# Changes to an antibody Fv against LptC

Target sequence: MLFYQDDQQKWRTESRQGAAYNRGERIVLSGDVEIDELPSPGGIKLQTPSITILPDKEFAETDRVVTISSGPNQTKGKGMRVYLDKDRVEILSDVKSNYDPD

Starting Fv, heavy and light variable domains: VH: EVQLVESGGGLVQPGGSLRLSCVASGLNFSELTMSWVRQAPGKGLEWVSAINNDGGKTYYSDSVKGRFTISRDSSMNTLYLQMDSLRVEDTAVYFCARIIPTISRGIGPRPGYLDYWGQGTLVTVSS VL: QSVVTQPPSVSAAPGQKVTISCSGGSFGSKYSDVSWYQQLPGTAPKLLIYDDNRRPSGIPDRFSGSKSGTSATLDITGLQTGDEADYYCGTFDSSLNAFVFGGGTKLTVL

The two are predicted to dock like this:
């Protein structure tokens, strides 16, 4: 599944299963979910067992465990919000960074 | 339900020390990025300090750097602010707050915004 | 002196719209995000807006935010007397390695 922002940015999703609800207003992806900010490499990469996507809001969230990669950084946590229109990810709890270069 | 409760405020003389505490309930404290924010009487908000979930990254405003130390004790679900060499201008209500970290392309987690706030504890620095 | 600037006060009548501005050089970074906080008299601040224009659950849609260039705005429509409060914008400034609030704006509903 591809998401576009201003015709230049996009996200790609992969999963084992997906279900659409309310005429596609809410999509649940499950089973080895991967979400990639394009272009790769170097974009944000998200991995989680399950995520809910609200396409009309350009928003996704999960309360499950997550692994997030961004450049040289990898973060593991629990709970995540994804703002597809701004290419930004929030981690809600259980944050552990491998490195902070500042 | 999430609650943040500050304590340890009081009256102290200039040059003195004080330690503030913030106890979190309704969350697993070891999973939180936390912050201190202060507000002098009749003044605006001033961000003071932040600490990530495992204590490996700390942030300080220039106004307190070298005098204040943020720390945490996950076994007690408690955030601390050790305030040394206190000055009259440190007089304020001190709030603790949870930070939601954000990640962008090529950038690791950093403080994003403050979504839960405590009610504050008053620190008065006066002779 | 704050690196983030807000007008000290704004006012309007019940039912009207106000716009509170917030400007700062750090807002021009593509990685910056602006949040807004409401502080009712005698209370702790409360998050109103995050990520420039997102509302947390429980915040009515008559509160909205936007950001363009070095400027951000909070719009409040359908003003109510209960909206009288101080409003702060905030952002993490990576050049300072610090979170920064604006000086605050007092809203009076006349």

The target is LptC, the periplasmic protein of the LPS export ABC transporter from Microbulbifer sp. GL-2; the sequence may cover just one domain. Nothing here is measured in a lab: every structure is predicted, and every effect is judged from the computed interface. Numbering runs sequentially along each chain and follows no antibody scheme.

The site is mostly β-strand, bordered by loops. In the starting model, CDR-H3 pairs its backbone with target V89 and I91, covers target I68 and T75, and reaches target E37 to G43. CDR-H1 and CDR-H2 meet target S93 to V95, while the light chain faces target Y83, K86, R88 and E90. Each variant is compared with the working design, the best so far, which at first is the starting Fv.

## Variant 1: heavy L32→W

Heavy L32, in CDR-H1, has no stable contact with the target. With tryptophan in its place, predicted affinity decreases sharply, and the change is dropped. The complex has no reliable pose, so contacts cannot explain the loss. The large ring may fit poorly among the loops of this particular design.

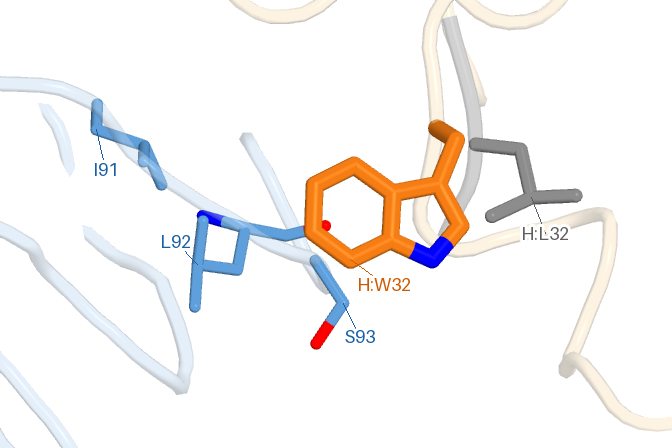
Heavy L32→W overlaid on the earlier pose near target I91, L92 and S93, with the old side chain gray, the new one orange and target residues blue. Each close-up shows one of several predicted models, with close polar atoms joined by dashes; the text counts only contacts that most of the models share.

## Variant 2: heavy R105→A

Heavy R105, in CDR-H3, forms a salt bridge with target E37, hydrogen-bonds to the backbone of target P39 and P41, and lies against target G42 and G43. Computed binding goes far down with alanine, and the Fv can no longer be placed with confidence. Arginine stays. Its reach and charged, hydrogen-donating tip probably anchor this target loop in a way a methyl group cannot.

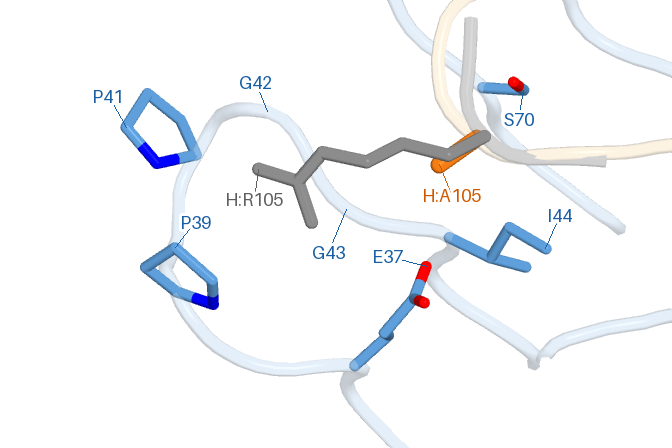
Heavy R105→A with target E37, P39, P41, G42 and G43.

## Variant 3: heavy N53→R and light D33→Y

Heavy N53, in CDR-H2, rests on target V95 and hydrogen-bonds to its backbone. Light D33, in CDR-L1, lies against target R88. The pair underperforms badly in silico and is set aside. No dependable pose emerges. Both changes add bulk and make the Fv less negative, and either could be responsible.

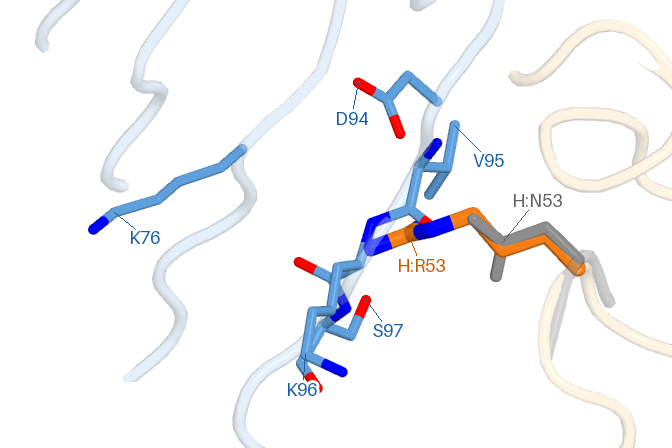
Heavy N53→R overlaid on the earlier pose near target D94, V95, K96 and S97.

## Variant 4: heavy G106→S

The backbone of heavy G106, in CDR-H3, hydrogen-bonds to target S70. Serine brings a large decrease in predicted affinity, so glycine remains. The modelled arrangement is too uncertain to read. Serine could make the same backbone bond, which suggests an effect on the loop's shape.

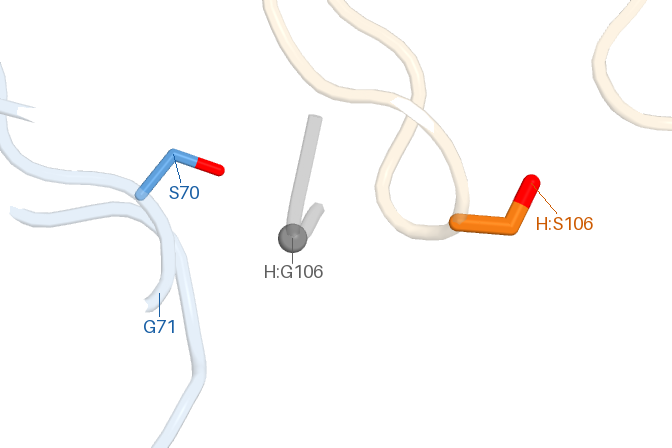
Heavy G106→S overlaid on the earlier pose beside target S70 and G71.

## Variant 5: heavy T102→I and light D33→R

Heavy T102, in CDR-H3, and light D33 both press against target R88. Computed binding goes down steeply, and neither change is kept. There is no trustworthy pose to inspect. Repulsion between the new arginine and target R88 is plausible, but so is crowding by the isoleucine.

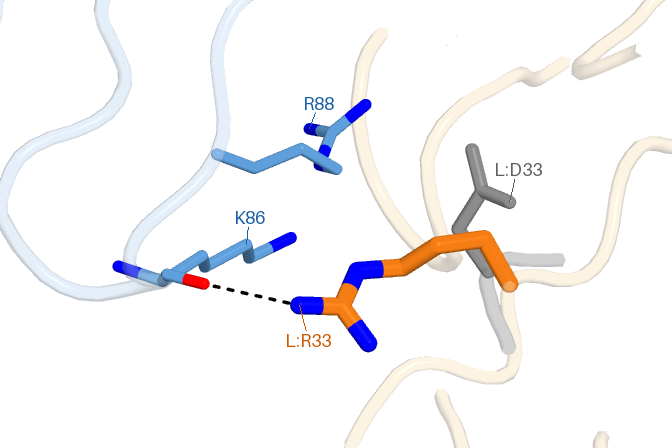
Light D33→R with target K86 and R88.

## Variant 6: heavy N53→D and heavy I100→L

Heavy N53 bonds to the backbone of target V95, while heavy I100, in CDR-H3, sits against target E90 and L92. This variant underperforms the working design in silico and is discarded. Its placement is uncertain. Aspartate lacks asparagine's hydrogen-bond donor, and leucine branches at a different carbon from isoleucine, so either could disturb the fit.

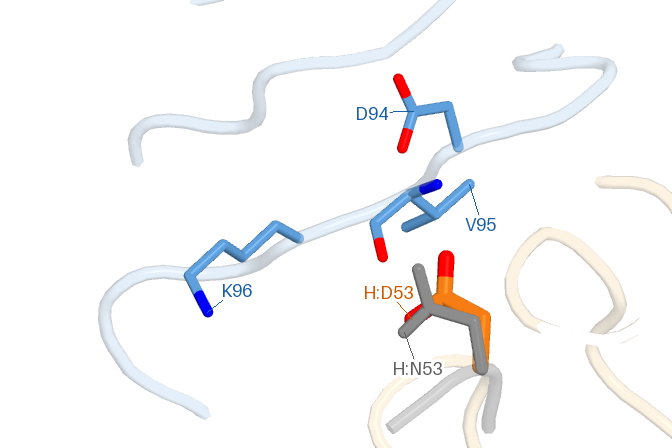
Heavy N53→D overlaid on the earlier pose near target D94, V95 and K96.

## Variant 7: heavy R98→S

Heavy R98, at the base of CDR-H3, only grazes target L92. Predicted affinity decreases greatly with serine, leaving the working design as it is. No convincing pose forms, and so faint a contact hardly explains the result. An arginine here often braces CDR-H3 in antibodies, so its role may be structural.

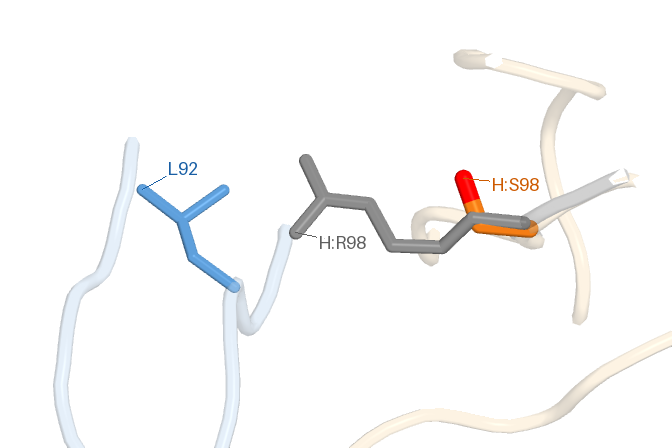
Heavy R98→S overlaid on the earlier pose near target L92.

## Variant 8: light D51→T

Light D51, in CDR-L2, forms salt bridges with target K86 and R88, and its backbone hydrogen-bonds to that lysine. Computed binding goes up with threonine, and this becomes the working design.

Light T51 rests against target K86 and hydrogen-bonds to target E90. Target R88 changes partners, leaving heavy T102 and the light S32 backbone for hydrogen bonds with heavy S104 and the light K30 backbone. Heavy P109 loses contact with target T75. The patch carries both charges, so a neutral hydroxyl may suit it better than a carboxylate close to target E90.

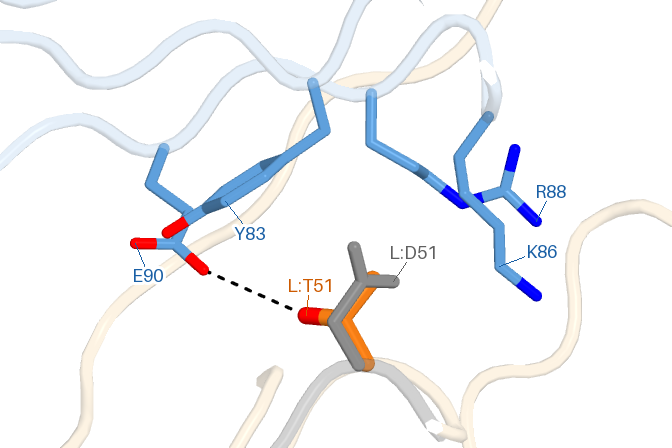
Light D51→T with target Y83, K86, R88 and E90.

## Variant 9: heavy P101→Q and heavy G106→N

Both CDR-H3 residues act through their backbones: heavy P101 pairs with target I91, and heavy G106 bonds to target S70. Predicted affinity increases, and both changes are carried forward.

Those bonds survive, and heavy N106 adds packing and a backbone-to-backbone hydrogen bond with target G42. Heavy R105 gains a bond to the target L38 backbone, heavy K57 forms a salt bridge with target D102, and heavy P109 shifts from target S97 back to T75. Heavy S104 releases target R88. Removing the proline may let the loop settle differently, which could explain why asparagine is accepted where serine is costly in variant 4. Neither change is tested alone.

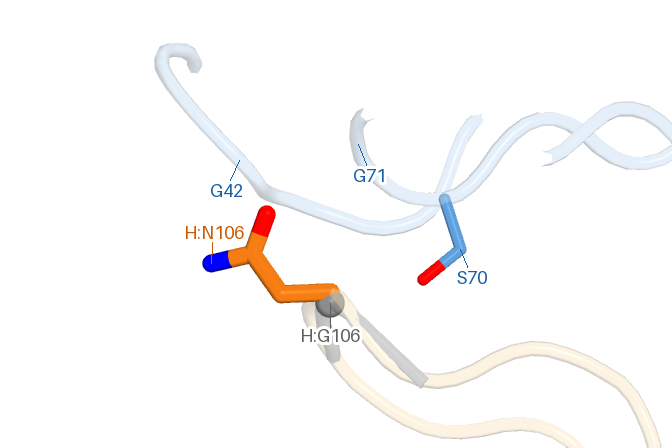
Heavy G106→N with target G42, S70 and G71.

## Variant 10: heavy S104→N

Heavy S104, in CDR-H3, hydrogen-bonds through its backbone to target S70. The asparagine variant underperforms by a wide margin in silico, so serine is retained. The prediction offers no reliable arrangement. A larger side chain may lack room here, or may distort the turn between heavy I103 and R105.

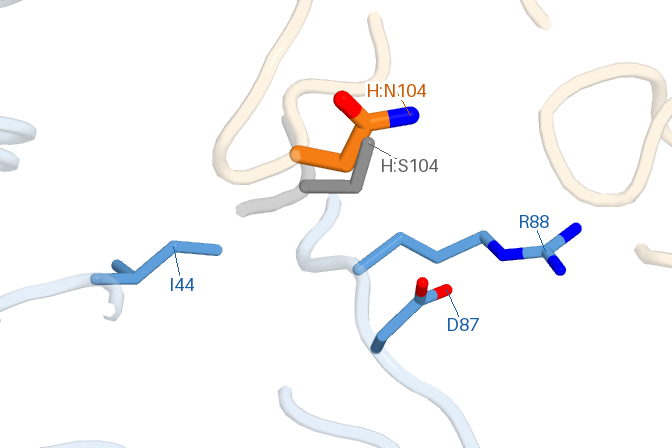
Heavy S104→N with target I44, D87 and R88.

## Variant 11: heavy L32→W and heavy T102→V

Heavy L32 has no lasting target contact, and heavy T102 again lies against target R88 in the working design. Together the changes outperform that design in silico, and both are adopted.

Heavy W32 just brushes target L92 and S93, while heavy V102 keeps the packing on target R88. Heavy Q101 gains a hydrogen bond to target D94, and heavy R110 comes near the like charge of target R88. A salt bridge from heavy K57 to target D100 disappears, as does a light Y31 backbone bond to target R88. Valine has threonine's shape without the hydroxyl and may suit the arginine's hydrocarbon stem. Since the same tryptophan is very costly in variant 1, its effect apparently depends on the valine or on the changes adopted in between.

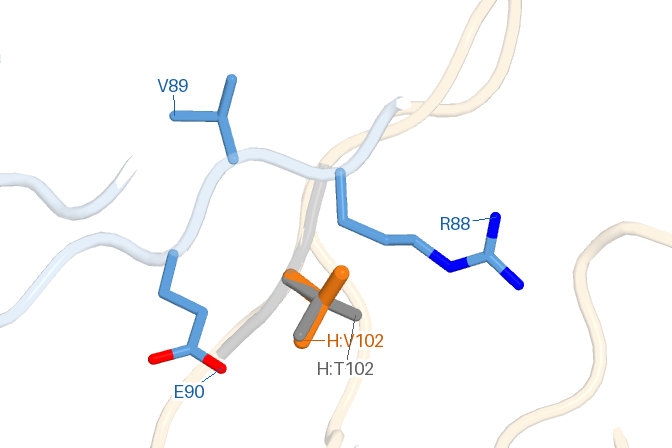
Heavy T102→V with target R88, V89 and E90.

## Variant 12: heavy G108→K and light R54→I

Heavy G108, in CDR-H3, makes only glancing contact with target N73. Light R54, in CDR-L2, lies on target Y83 and forms a salt bridge with target D85. Computed binding goes down sharply, and the pair is rejected.

Heavy K108 reaches target Y99, and light I54 touches target Y83 and K86 without the salt bridge. Heavy E31 gains contacts with target S93 and the like-charged D94. CDR-H3 loosens, losing the links from heavy Q101 to target D94 and heavy S104 to target S70, plus the packing of heavy R105 on target E37. Either a distorted loop or the missing salt bridge could account for the drop.

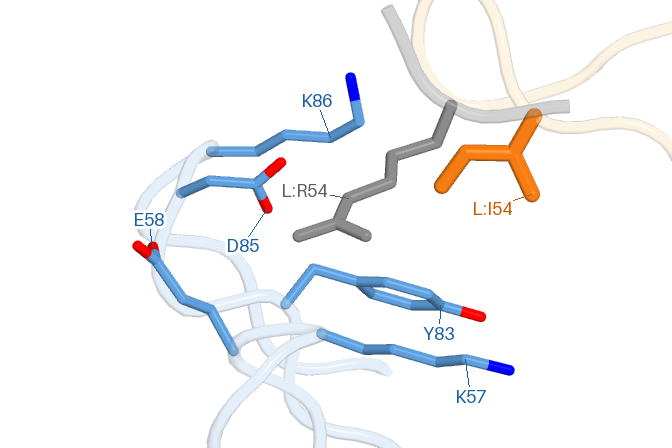
Light R54→I with target Y83, D85 and K86.

## Variant 13: heavy N28→S and light T51→D

Heavy N28, in CDR-H1, makes no consistent target contact. Light T51 touches target K86 and hydrogen-bonds to target E90. Predicted affinity decreases, and the working design stands.

Heavy S28 also finds no steady partner. Light D51 recovers its salt bridges with target K86 and R88, but the bond to target E90 goes, and light K30 and Y31 lose hold of target R88. In light of variant 8, the aspartate is the likelier cause.

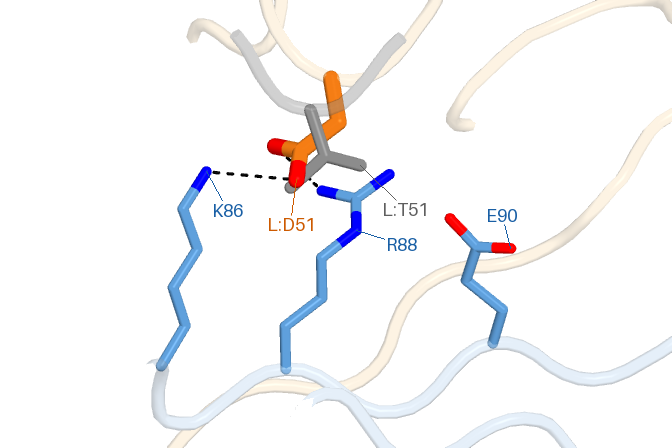
Light T51→D with target K86, R88 and E90.

## Variant 14: heavy W32→V and heavy R105→L

Heavy W32 skims target L92 and S93. Heavy R105 holds target E37 and the backbone of target L38, P39 and P41. The result is a large fall in computed binding, with no credible pose, and both changes are dropped. Leucine can make neither the salt bridge nor the side-chain hydrogen bonds. That reading agrees with variant 2, although the valine may contribute.

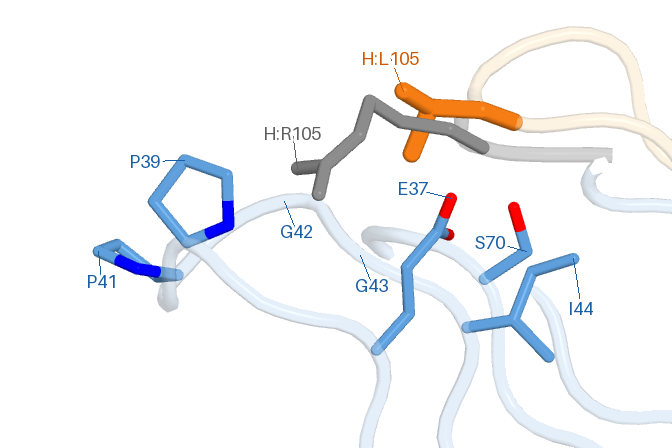
Heavy R105→L with target E37, P39, P41, G42 and G43.

## Variant 15: light T51→D

Light T51, which contacts target K86 and E90, now changes alone. Predicted affinity decreases steeply, so threonine stays.

Light D51 packs against target K86 and R88 and forms salt bridges with both. Once more the bond to target E90 is lost, and light K30 and Y31 let go of target R88. The salt bridges seem to displace a more favorable arrangement. The contacts do not explain why the loss is larger than in variant 13.

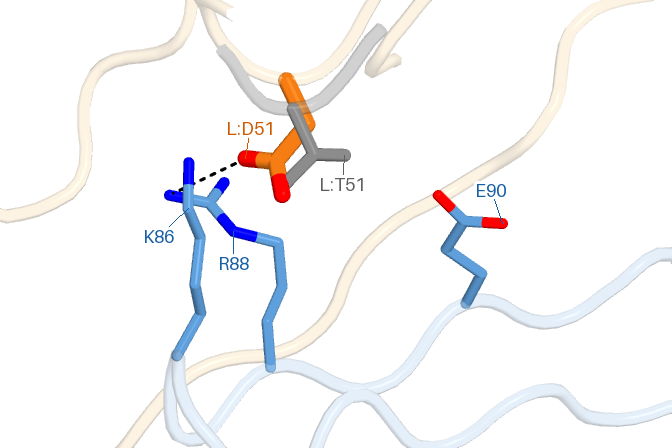
Light T51→D beside target K86, R88 and E90.

## Variant 16: heavy Y113→P and light N53→D

Heavy Y113, in CDR-H3, hydrogen-bonds to target R81 and E90 and leans on the latter. Light N53, in CDR-L2, scarcely reaches target K86. In silico the variant underperforms severely, and it is not kept.

Heavy P113 has no stable target contact. Light D53 gains a salt bridge with target K86, light D33 replaces light Y31 in packing on target R88, and light Y50 meets target E90. Losing the tyrosine, or constraining the loop with proline, probably outweighs these gains, though the added acid could also be unfavorable.

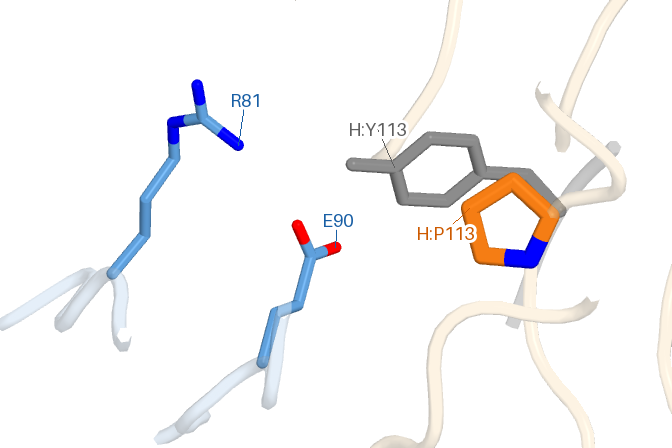
Heavy Y113→P with target R81 and E90.

## Variant 17: light D33→N and light R54→E

Light D33 now forms a salt bridge with target R88. Light R54 forms one with target D85 and lies on target Y83. Computed binding is essentially unchanged, and the working design is retained.

Light N33 only brushes target R88 and E90, while light E54 stays on target Y83 and pairs with target K86. At target R88, a light S32 backbone bond replaces the contacts from light K30 and Y31, and heavy R110 is no longer close. Heavy I100 gains packing on target L92, as does light T51 on target Y83. Gains and losses appear to cancel.

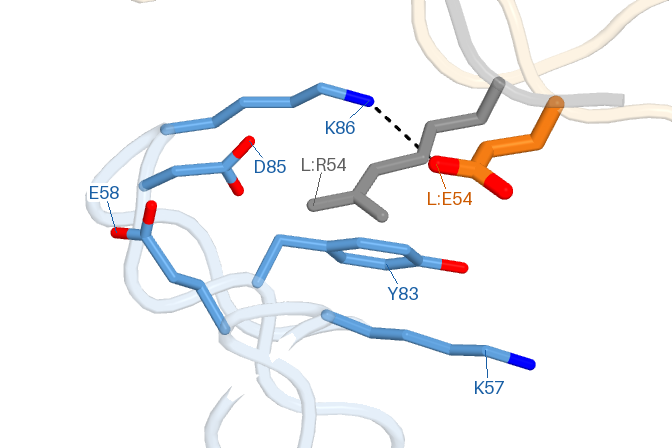
Light R54→E with target Y83, D85 and K86.

## Variant 18: heavy N53→G and light P56→A

Heavy N53 now sits against target D94 and hydrogen-bonds to its backbone. Light P56, in CDR-L2, has no regular contact with the target. Predicted affinity increases, and both changes enter the working design.

Heavy G53 hardly meets target D94, and light A56 finds no steady partner. Elsewhere, heavy Q101 packs against target I91, light N53 hydrogen-bonds to target K86, and heavy R98 approaches the like-charged target R81. The changed residues' own contacts do not explain the gain. Added flexibility in either loop may help the Fv settle.

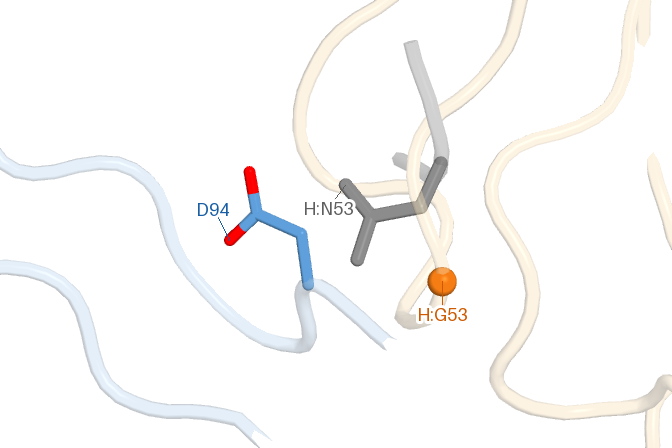
Heavy N53→G beside target D94.

## The resulting design

The best design overall is variant 18: VH: EVQLVESGGGLVQPGGSLRLSCVASGLNFSEWTMSWVRQAPGKGLEWVSAINGDGGKTYYSDSVKGRFTISRDSSMNTLYLQMDSLRVEDTAVYFCARIIQVISRNIGPRPGYLDYWGQGTLVTVSS VL: QSVVTQPPSVSAAPGQKVTISCSGGSFGSKYSDVSWYQQLPGTAPKLLIYTDNRRASGIPDRFSGSKSGTSATLDITGLQTGDEADYYCGTFDSSLNAFVFGGGTKLTVL

It carries heavy L32→W, N53→G, P101→Q, T102→V and G106→N, with light D51→T and P56→A. It far outperforms the starting Fv in silico, and its interface is predicted with confidence.

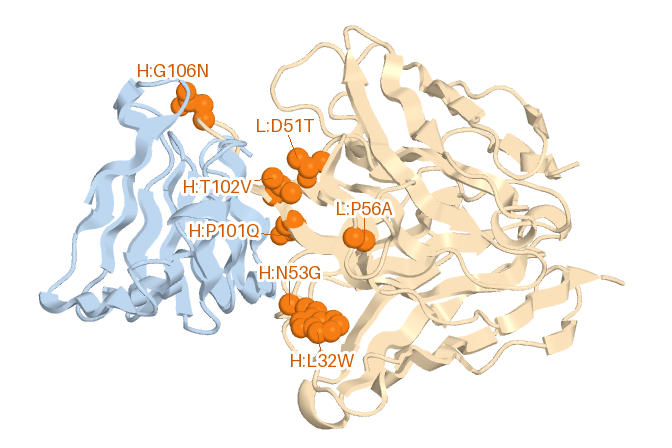
The whole final complex, with the target pale blue, the Fv pale orange and side chains that differ from the start as orange spheres.

## What this target wants from a binder

The predictions favor a CDR-H3 that runs along the target strand, with heavy Q101 and I103 pairing with the backbone of target I91 and V89. Hydrophobic heavy I103 covers target I68 and T75, while the loop's backbone bonds to target S70. The clearest side-chain preference is arginine at heavy 105, which engages target E37 and the adjoining loop. The models also favor a small serine at heavy 104 and arginine at heavy 98. Tyrosine at heavy 113, against target E90, and glycine at heavy 108 look worth keeping, although that evidence comes from paired changes.

On the light chain, the predictions prefer neutral threonine to aspartate at position 51, despite the salt bridges aspartate offers. Light D33 pairs with target R88 and light R54 with target D85, but asparagine and glutamate together serve about as well. Variants with tyrosine or arginine at light 33, or isoleucine at light 54, fare poorly, each alongside another change.

The computed results argue against removing the heavy R105 anchor, enlarging heavy S104, or adding a charge simply because its opposite lies nearby. Tryptophan at heavy 32, glycine at heavy 53, valine at heavy 102 and asparagine at heavy 106 are supported only in combination, so the predictions favor keeping them with the changes that accompany them.